Editing an antibody against a FeoA-like domain

The binder covers a surface where exposed β-strands run between helices and glycine-rich loops. That surface belongs to a ferrous iron transporter FeoA-like domain-containing protein from Clostridia.

Target: MKNHIIKEYKPTLLNDINSGEIVKVKEIMGGRNCRNKLMEIGILEGTPIRVLSNSGGPLIVMVGNSRFALGHGMAQKIAVV

Starting antibody Fv: VH: EVQLVESGGGLVQPGGSLRLSCAASGFTLRDYPIHWVRQAPGKGLEWVASIFAPLGDTSYADSVKGRFTISADTSKNTAYLQMNSLRAEDTAVYYCARQYQDDEITRLDSAAFDYWGQGTLVTVSS VL: DIQMTQSPSSLSASVGDRVTITCRASQSIGNNLAWYQQKPGKAPKLLIYSFNTLHSGVPSRFSGSRSGTDFTLTISSLQPEDFATYYCQQSKGGPPNITFGQGTKVEIK

Binder residues carry HC (heavy chain) or LC (light chain), numbered sequentially along each chain; all others belong to the target. Every structure and binding effect here is computed rather than measured. Each step edits the baseline, the best design so far.

Step 1. HC D31Y + LC N32Y lowers predicted affinity. In CDR-H1, HC 31 loses its faint contact with P58, while LC Y32, in CDR-L1, only grazes S66. HC L108 gains I60, but HC F52 leaves it, HC E104 stops packing on G71, and the HC D57 salt bridge to R67 breaks. These losses may outweigh the gain.

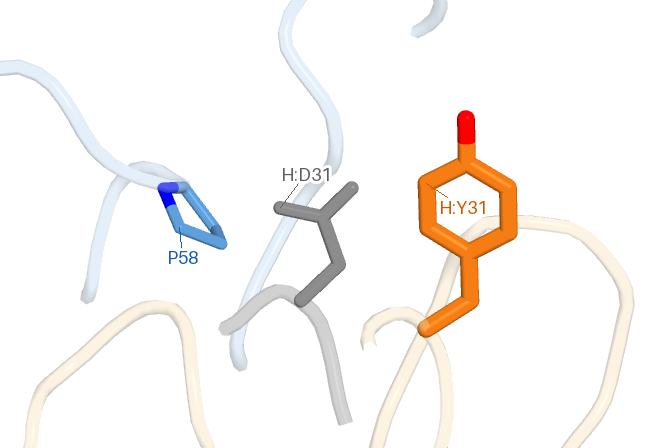
HC D31Y near P58, with the old side chain gray, the new one orange and target residues blue. Here and below, any dashes link polar atoms that lie close in one sampled model; the text follows the consensus of the predictions, so the two can differ.

Step 2. With HC I105P + R107Y, predicted affinity falls sharply, and no reliable pose emerges. In CDR-H3, HC I105 normally rests against K37, I41, L70 and M74, and HC R107 against F68. Proline may fill that largely hydrophobic patch poorly and constrain the loop, though tyrosine could also contribute.

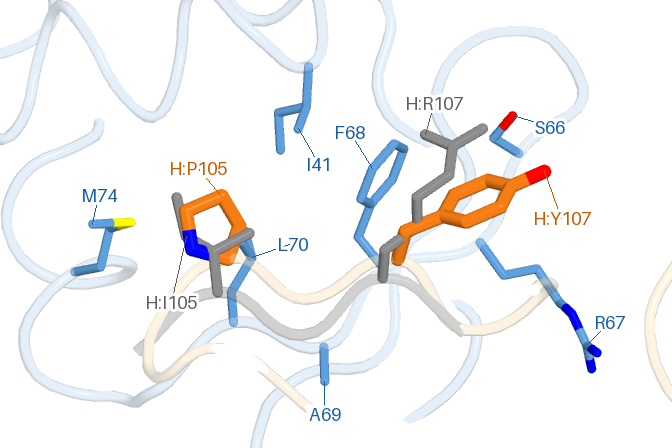
HC I105P + R107Y with I41, F68, L70 and M74.

Step 3. The HC R30H + L108W variant is modelled as a much weaker binder. Histidine loses light contacts with the S55–P58 loop. Tryptophan keeps leucine's backbone hydrogen bond to R67 and its packing on R67 and F68. HC E104 takes over the K37 salt bridge from HC D102, while HC D103 leaves K37, suggesting that bulk disturbs CDR-H3.

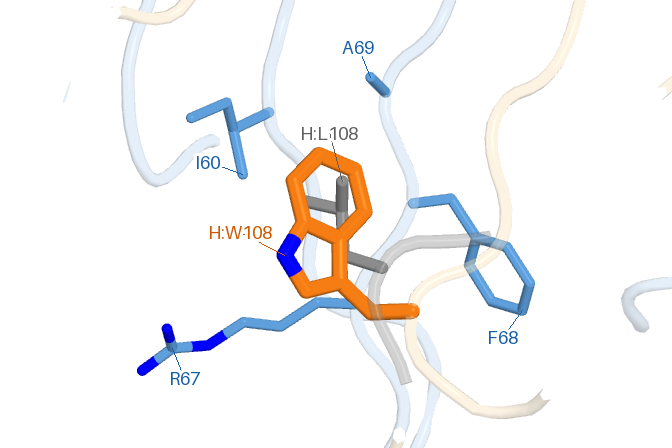
HC L108W with I60, R67, F68 and A69.

Step 4. For HC F52R + D57N, the computed verdict is a large loss, with no dependable pose. These CDR-H2 edits remove a ring lying on I60 and A69 and the negative charge paired with R67. Adding a positive charge near R67 probably compounds the damage.

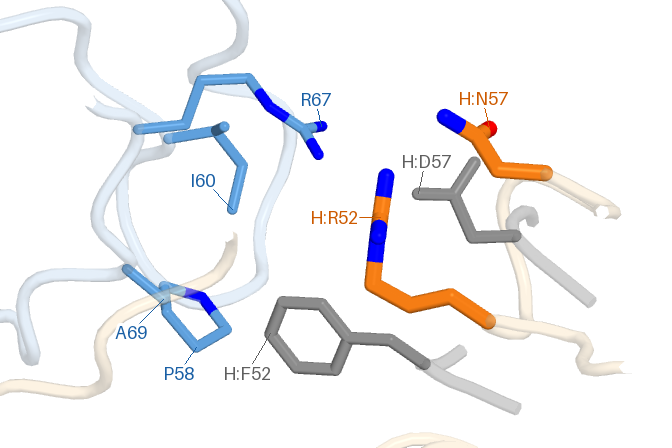
HC F52R + D57N with P58, I60, R67 and A69.

Step 5. Predicted affinity after HC D102T + D109Q is greatly reduced, and placement is uncertain. HC D102 forms a salt bridge with K37, despite lying near E40; HC D109 brushes N65, S66 and R67. Neutralizing both plausibly weakens attraction to this positively charged surface.

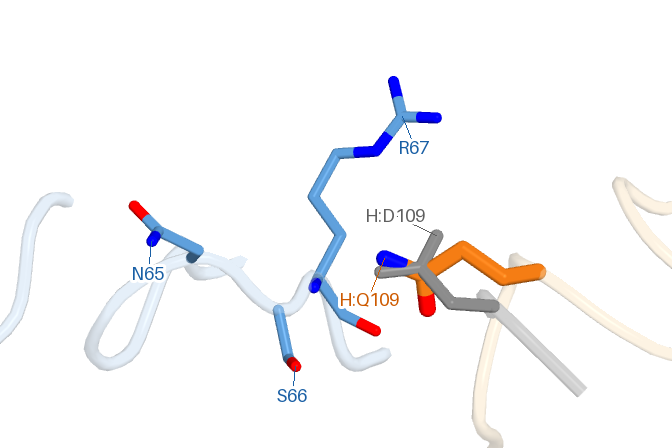
HC D109Q with N65, S66 and R67.

Step 6. HC D31G + D109G greatly lowers predicted affinity and leaves the pose unresolved. The aspartates only skim P58 and N65–R67, respectively, so lost contacts hardly explain the result.

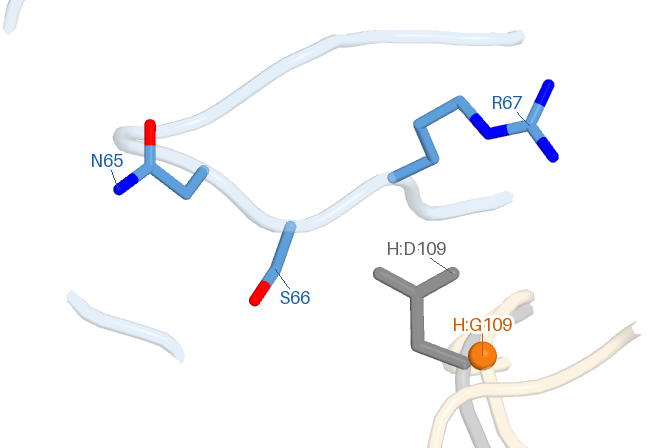
HC D109G with N65, S66 and R67.

Step 7. With HC I105Q + R107W, expected affinity falls steeply, and no trustworthy complex forms. Glutamine brings a polar amide to isoleucine's hydrophobic site, while tryptophan adds bulk beside F68. Either could be responsible.

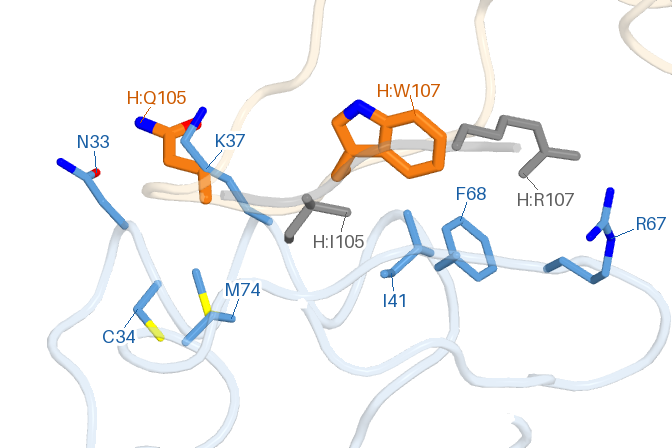
HC I105Q + R107W, laid onto the baseline pose, with K37, I41, F68 and M74.

Step 8. The HC P54A + D109L variant appears far weaker in the model, without a settled pose. It removes the CDR-H2 proline packed against P58 and replaces an acid near R67 with a hydrocarbon. Both loop shape and charge matching may suffer.

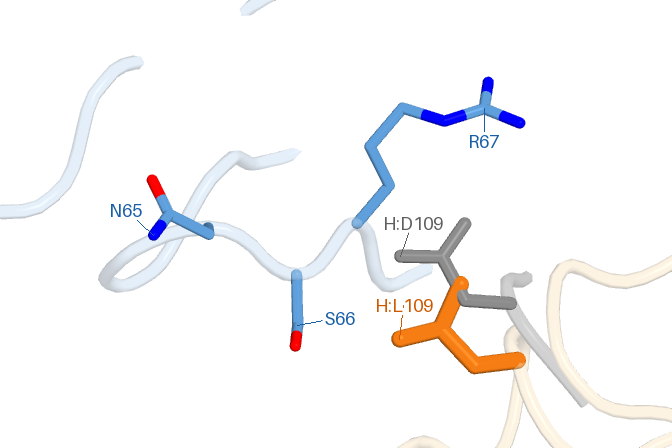
HC D109L, laid onto the baseline pose, with N65, S66 and R67.

Step 9. For HC D31Y + R107L, the computed verdict is a gain, and both edits enter the baseline. Tyrosine now lies across G56, G57 and P58, hydrogen-bonding to the G56 backbone. Leucine retains the F68 contact without arginine's charge, which may suit a surface bearing K37 and R67. HC L55 gains L52, and HC E104 engages K37 and M74 as HC D102 and D103 release K37; HC F52 leaves A69. Tyrosine makes none of its new contacts in step 1, so context seems to matter.

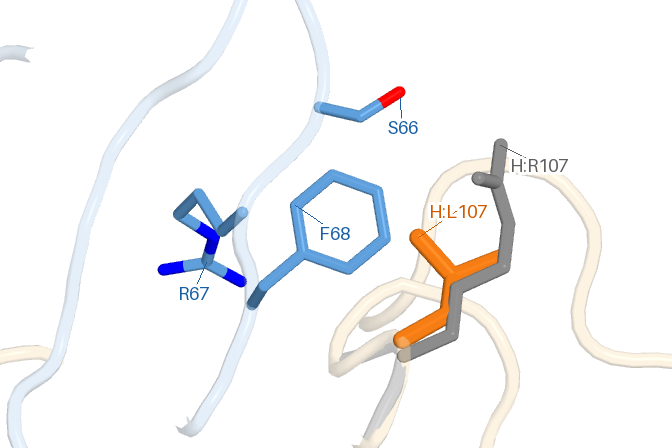
HC R107L with S66, R67 and F68.

Step 10. Predicted affinity after HC I105L + D109H is much reduced. Leucine keeps I41 and L70 and adds F68, but loses K37, L38 and M74. In this baseline, HC D109 forms a salt bridge with R67 and hydrogen-bonds to its backbone; histidine does neither, merely grazing S66.

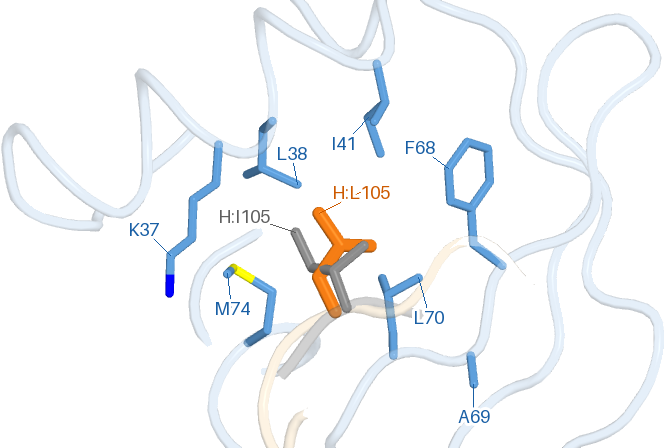
HC I105L with K37, L38, I41, F68, L70 and M74.

Step 11. HC D103T + D109H markedly lowers predicted affinity. HC 103 only brushes G71 before and after, while histidine again forfeits both R67 interactions. The shared edit makes histidine the likelier cause here and casts doubt on blaming leucine in step 10.

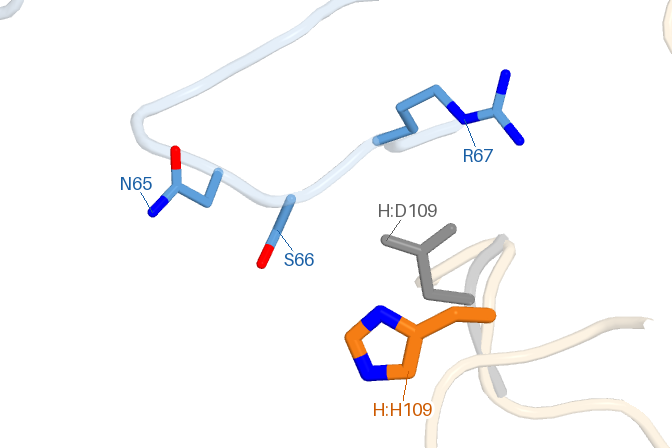
HC D109H with N65, S66 and R67.

Step 12. With HC D57E + D109G, predicted affinity stays about where it was, and the baseline stands. Glutamate preserves the HC 57 salt bridge to R67, while glycine gives up those interactions at HC 109. The latter bridge is apparently dispensable here, perhaps because glutamate compensates or glycine fits where histidine cannot.

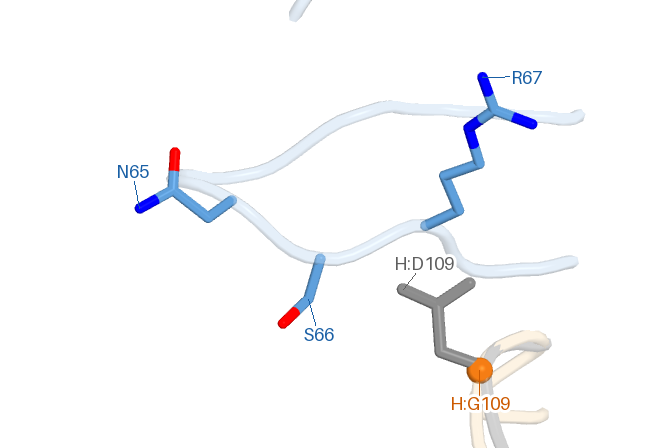
HC D109G with N65, S66 and R67.

Step 13. The HC L55F + D109E variant is modelled as a weaker binder. Phenylalanine keeps L52 and I60 and adds S53; glutamate retains both R67 interactions and adds packing. HC Q101 gains A69, and HC I105 gains F68. These richer contacts do not explain the decline.

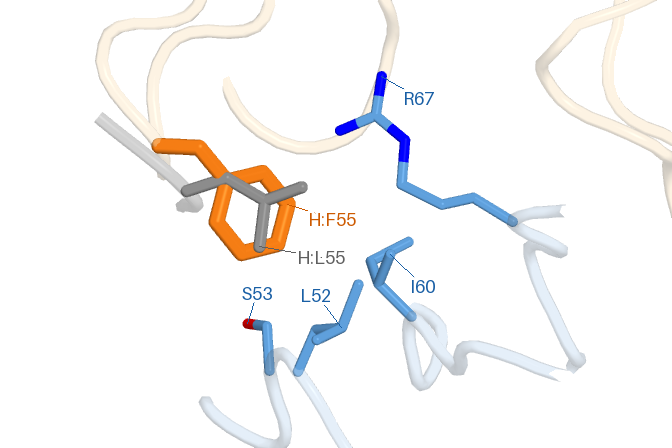
HC L55F with L52, S53, I60 and R67.

Step 14. For HC Y31R + L55I, the computed verdict is a heavy loss, with no credible pose. Arginine replaces the flat ring on G56–P58 with a flexible, charged chain. Isoleucine branches closer to the backbone than leucine and may fit L52 and I60 less well.

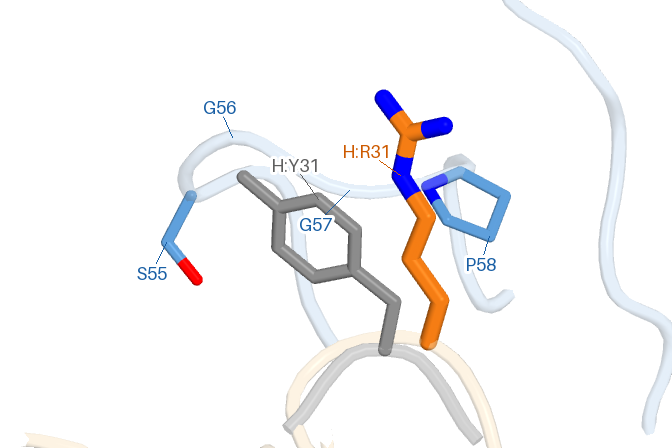
HC Y31R with S55, G56, G57 and P58.

Step 15. Predicted affinity after HC D57E + Q101I is improved, and both edits join the baseline. Glutamate maintains the R67 salt bridge. In CDR-H3, glutamine only skims P58 and A69, whereas isoleucine packs against A69. A nonpolar partner plausibly suits that methyl group, although neither edit is tested alone.

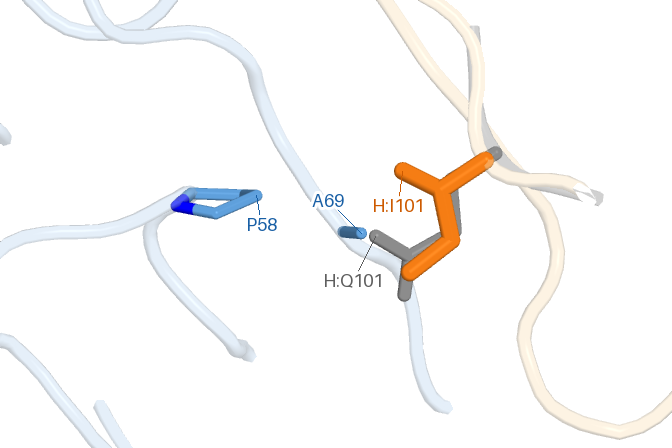
HC Q101I with P58 and A69.

Step 16. HC T106F + L107W sharply lowers predicted affinity. The backbone hydrogen bond from HC 106 to A69 survives, as does HC 107 packing on F68. However, HC I101 loses A69, and HC L108 loses I60 and A69. The large rings probably displace their neighbors.

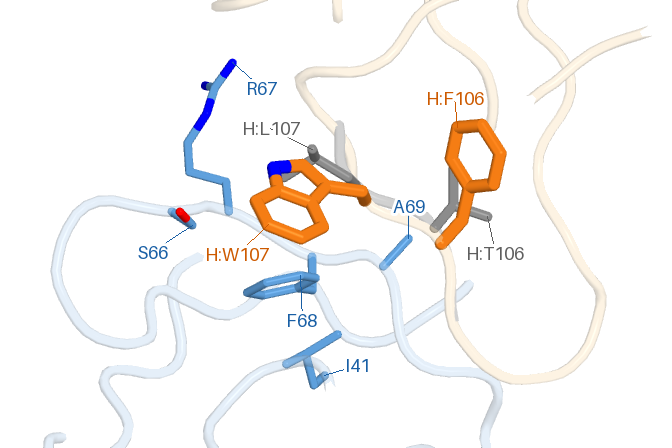
HC T106F + L107W with I41, R67, F68 and A69.

Step 17. With HC Y31L + P54E, expected affinity holds roughly level, so neither edit is kept. Leucine packs only on G57 and lacks the G56 hydrogen bond. Glutamate hydrogen-bonds to S53 and S55, which proline only grazes, possibly offsetting that loss.

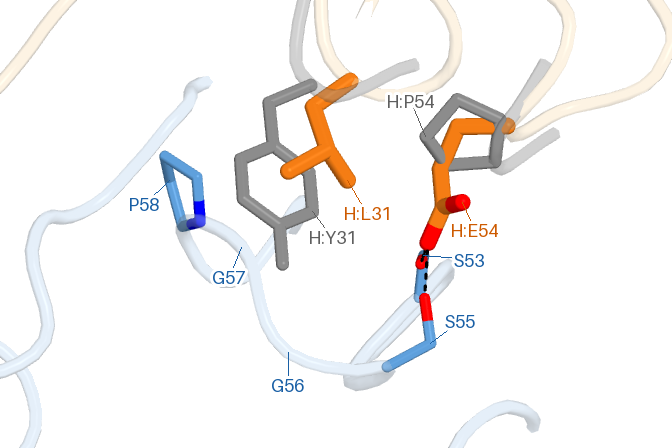
HC Y31L + P54E with S53, S55, G56, G57 and P58.

Step 18. The HC Y31D + P54V variant seems no different in modelled binding, leaving the baseline in place. Aspartate packs only on P58, and valine lightly touches S53, S55 and I60. With little visible compensation, tyrosine's contacts appear nonessential, hinting that HC R107L matters more in step 9.

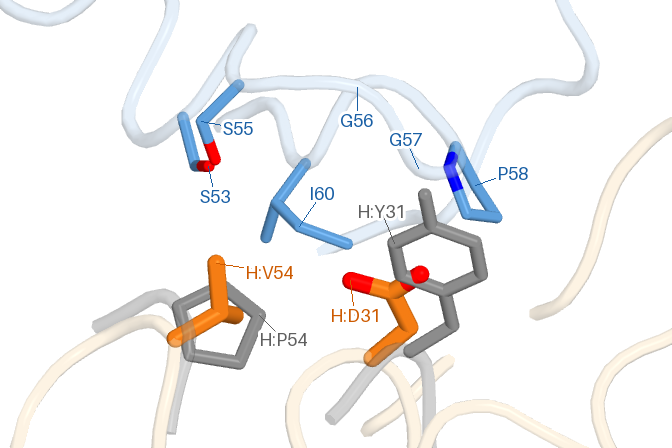
HC Y31D + P54V with S53, S55, G56, P58 and I60.

The best design, from step 15, carries HC D31Y + D57E + Q101I + R107L. It is predicted to bind far better than the start, with a confidently modelled interface.

Final design: VH: EVQLVESGGGLVQPGGSLRLSCAASGFTLRYYPIHWVRQAPGKGLEWVASIFAPLGETSYADSVKGRFTISADTSKNTAYLQMNSLRAEDTAVYYCARQYIDDEITLLDSAAFDYWGQGTLVTVSS VL: DIQMTQSPSSLSASVGDRVTITCRASQSIGNNLAWYQQKPGKAPKLLIYSFNTLHSGVPSRFSGSRSGTDFTLTISSLQPEDFATYYCQQSKGGPPNITFGQGTKVEIK

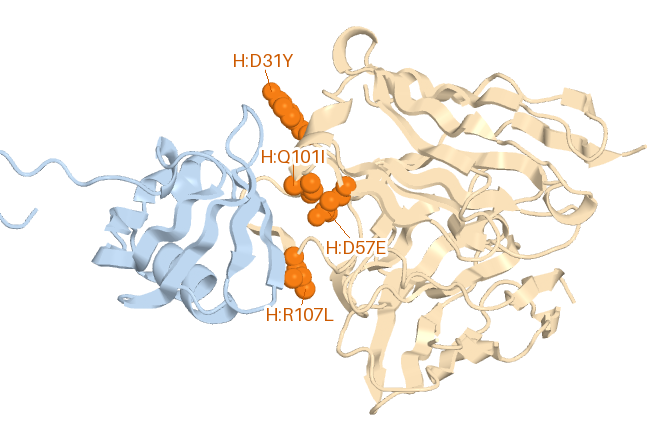
The final complex, with the target pale blue, the binder pale orange and the changed side chains as orange spheres.

The predictions favor a CDR-H3 that hydrogen-bonds through its backbone to R67, A69 and G71, from HC 108, 106 and 104. Around it, they favor aliphatic side chains: isoleucine at HC 105 for the patch around I41, L70 and M74, leucines at HC 107 and 108 against F68, and isoleucine at HC 101 against A69. HC F52 and L55 supply hydrophobic cover for I60. Acids suit the basic residues, with HC E104 facing K37 and HC E57 and D109 facing R67. HC R30 and Y31 contact the S55–P58 loop, though HC 31 and 54 tolerate some paired changes.

The predictions disfavor large aromatics at HC 106–108, proline or glutamine at HC 105, histidine at HC 109, and arginine at HC 31 or 52. Because every edit comes paired, these cautions remain inferences.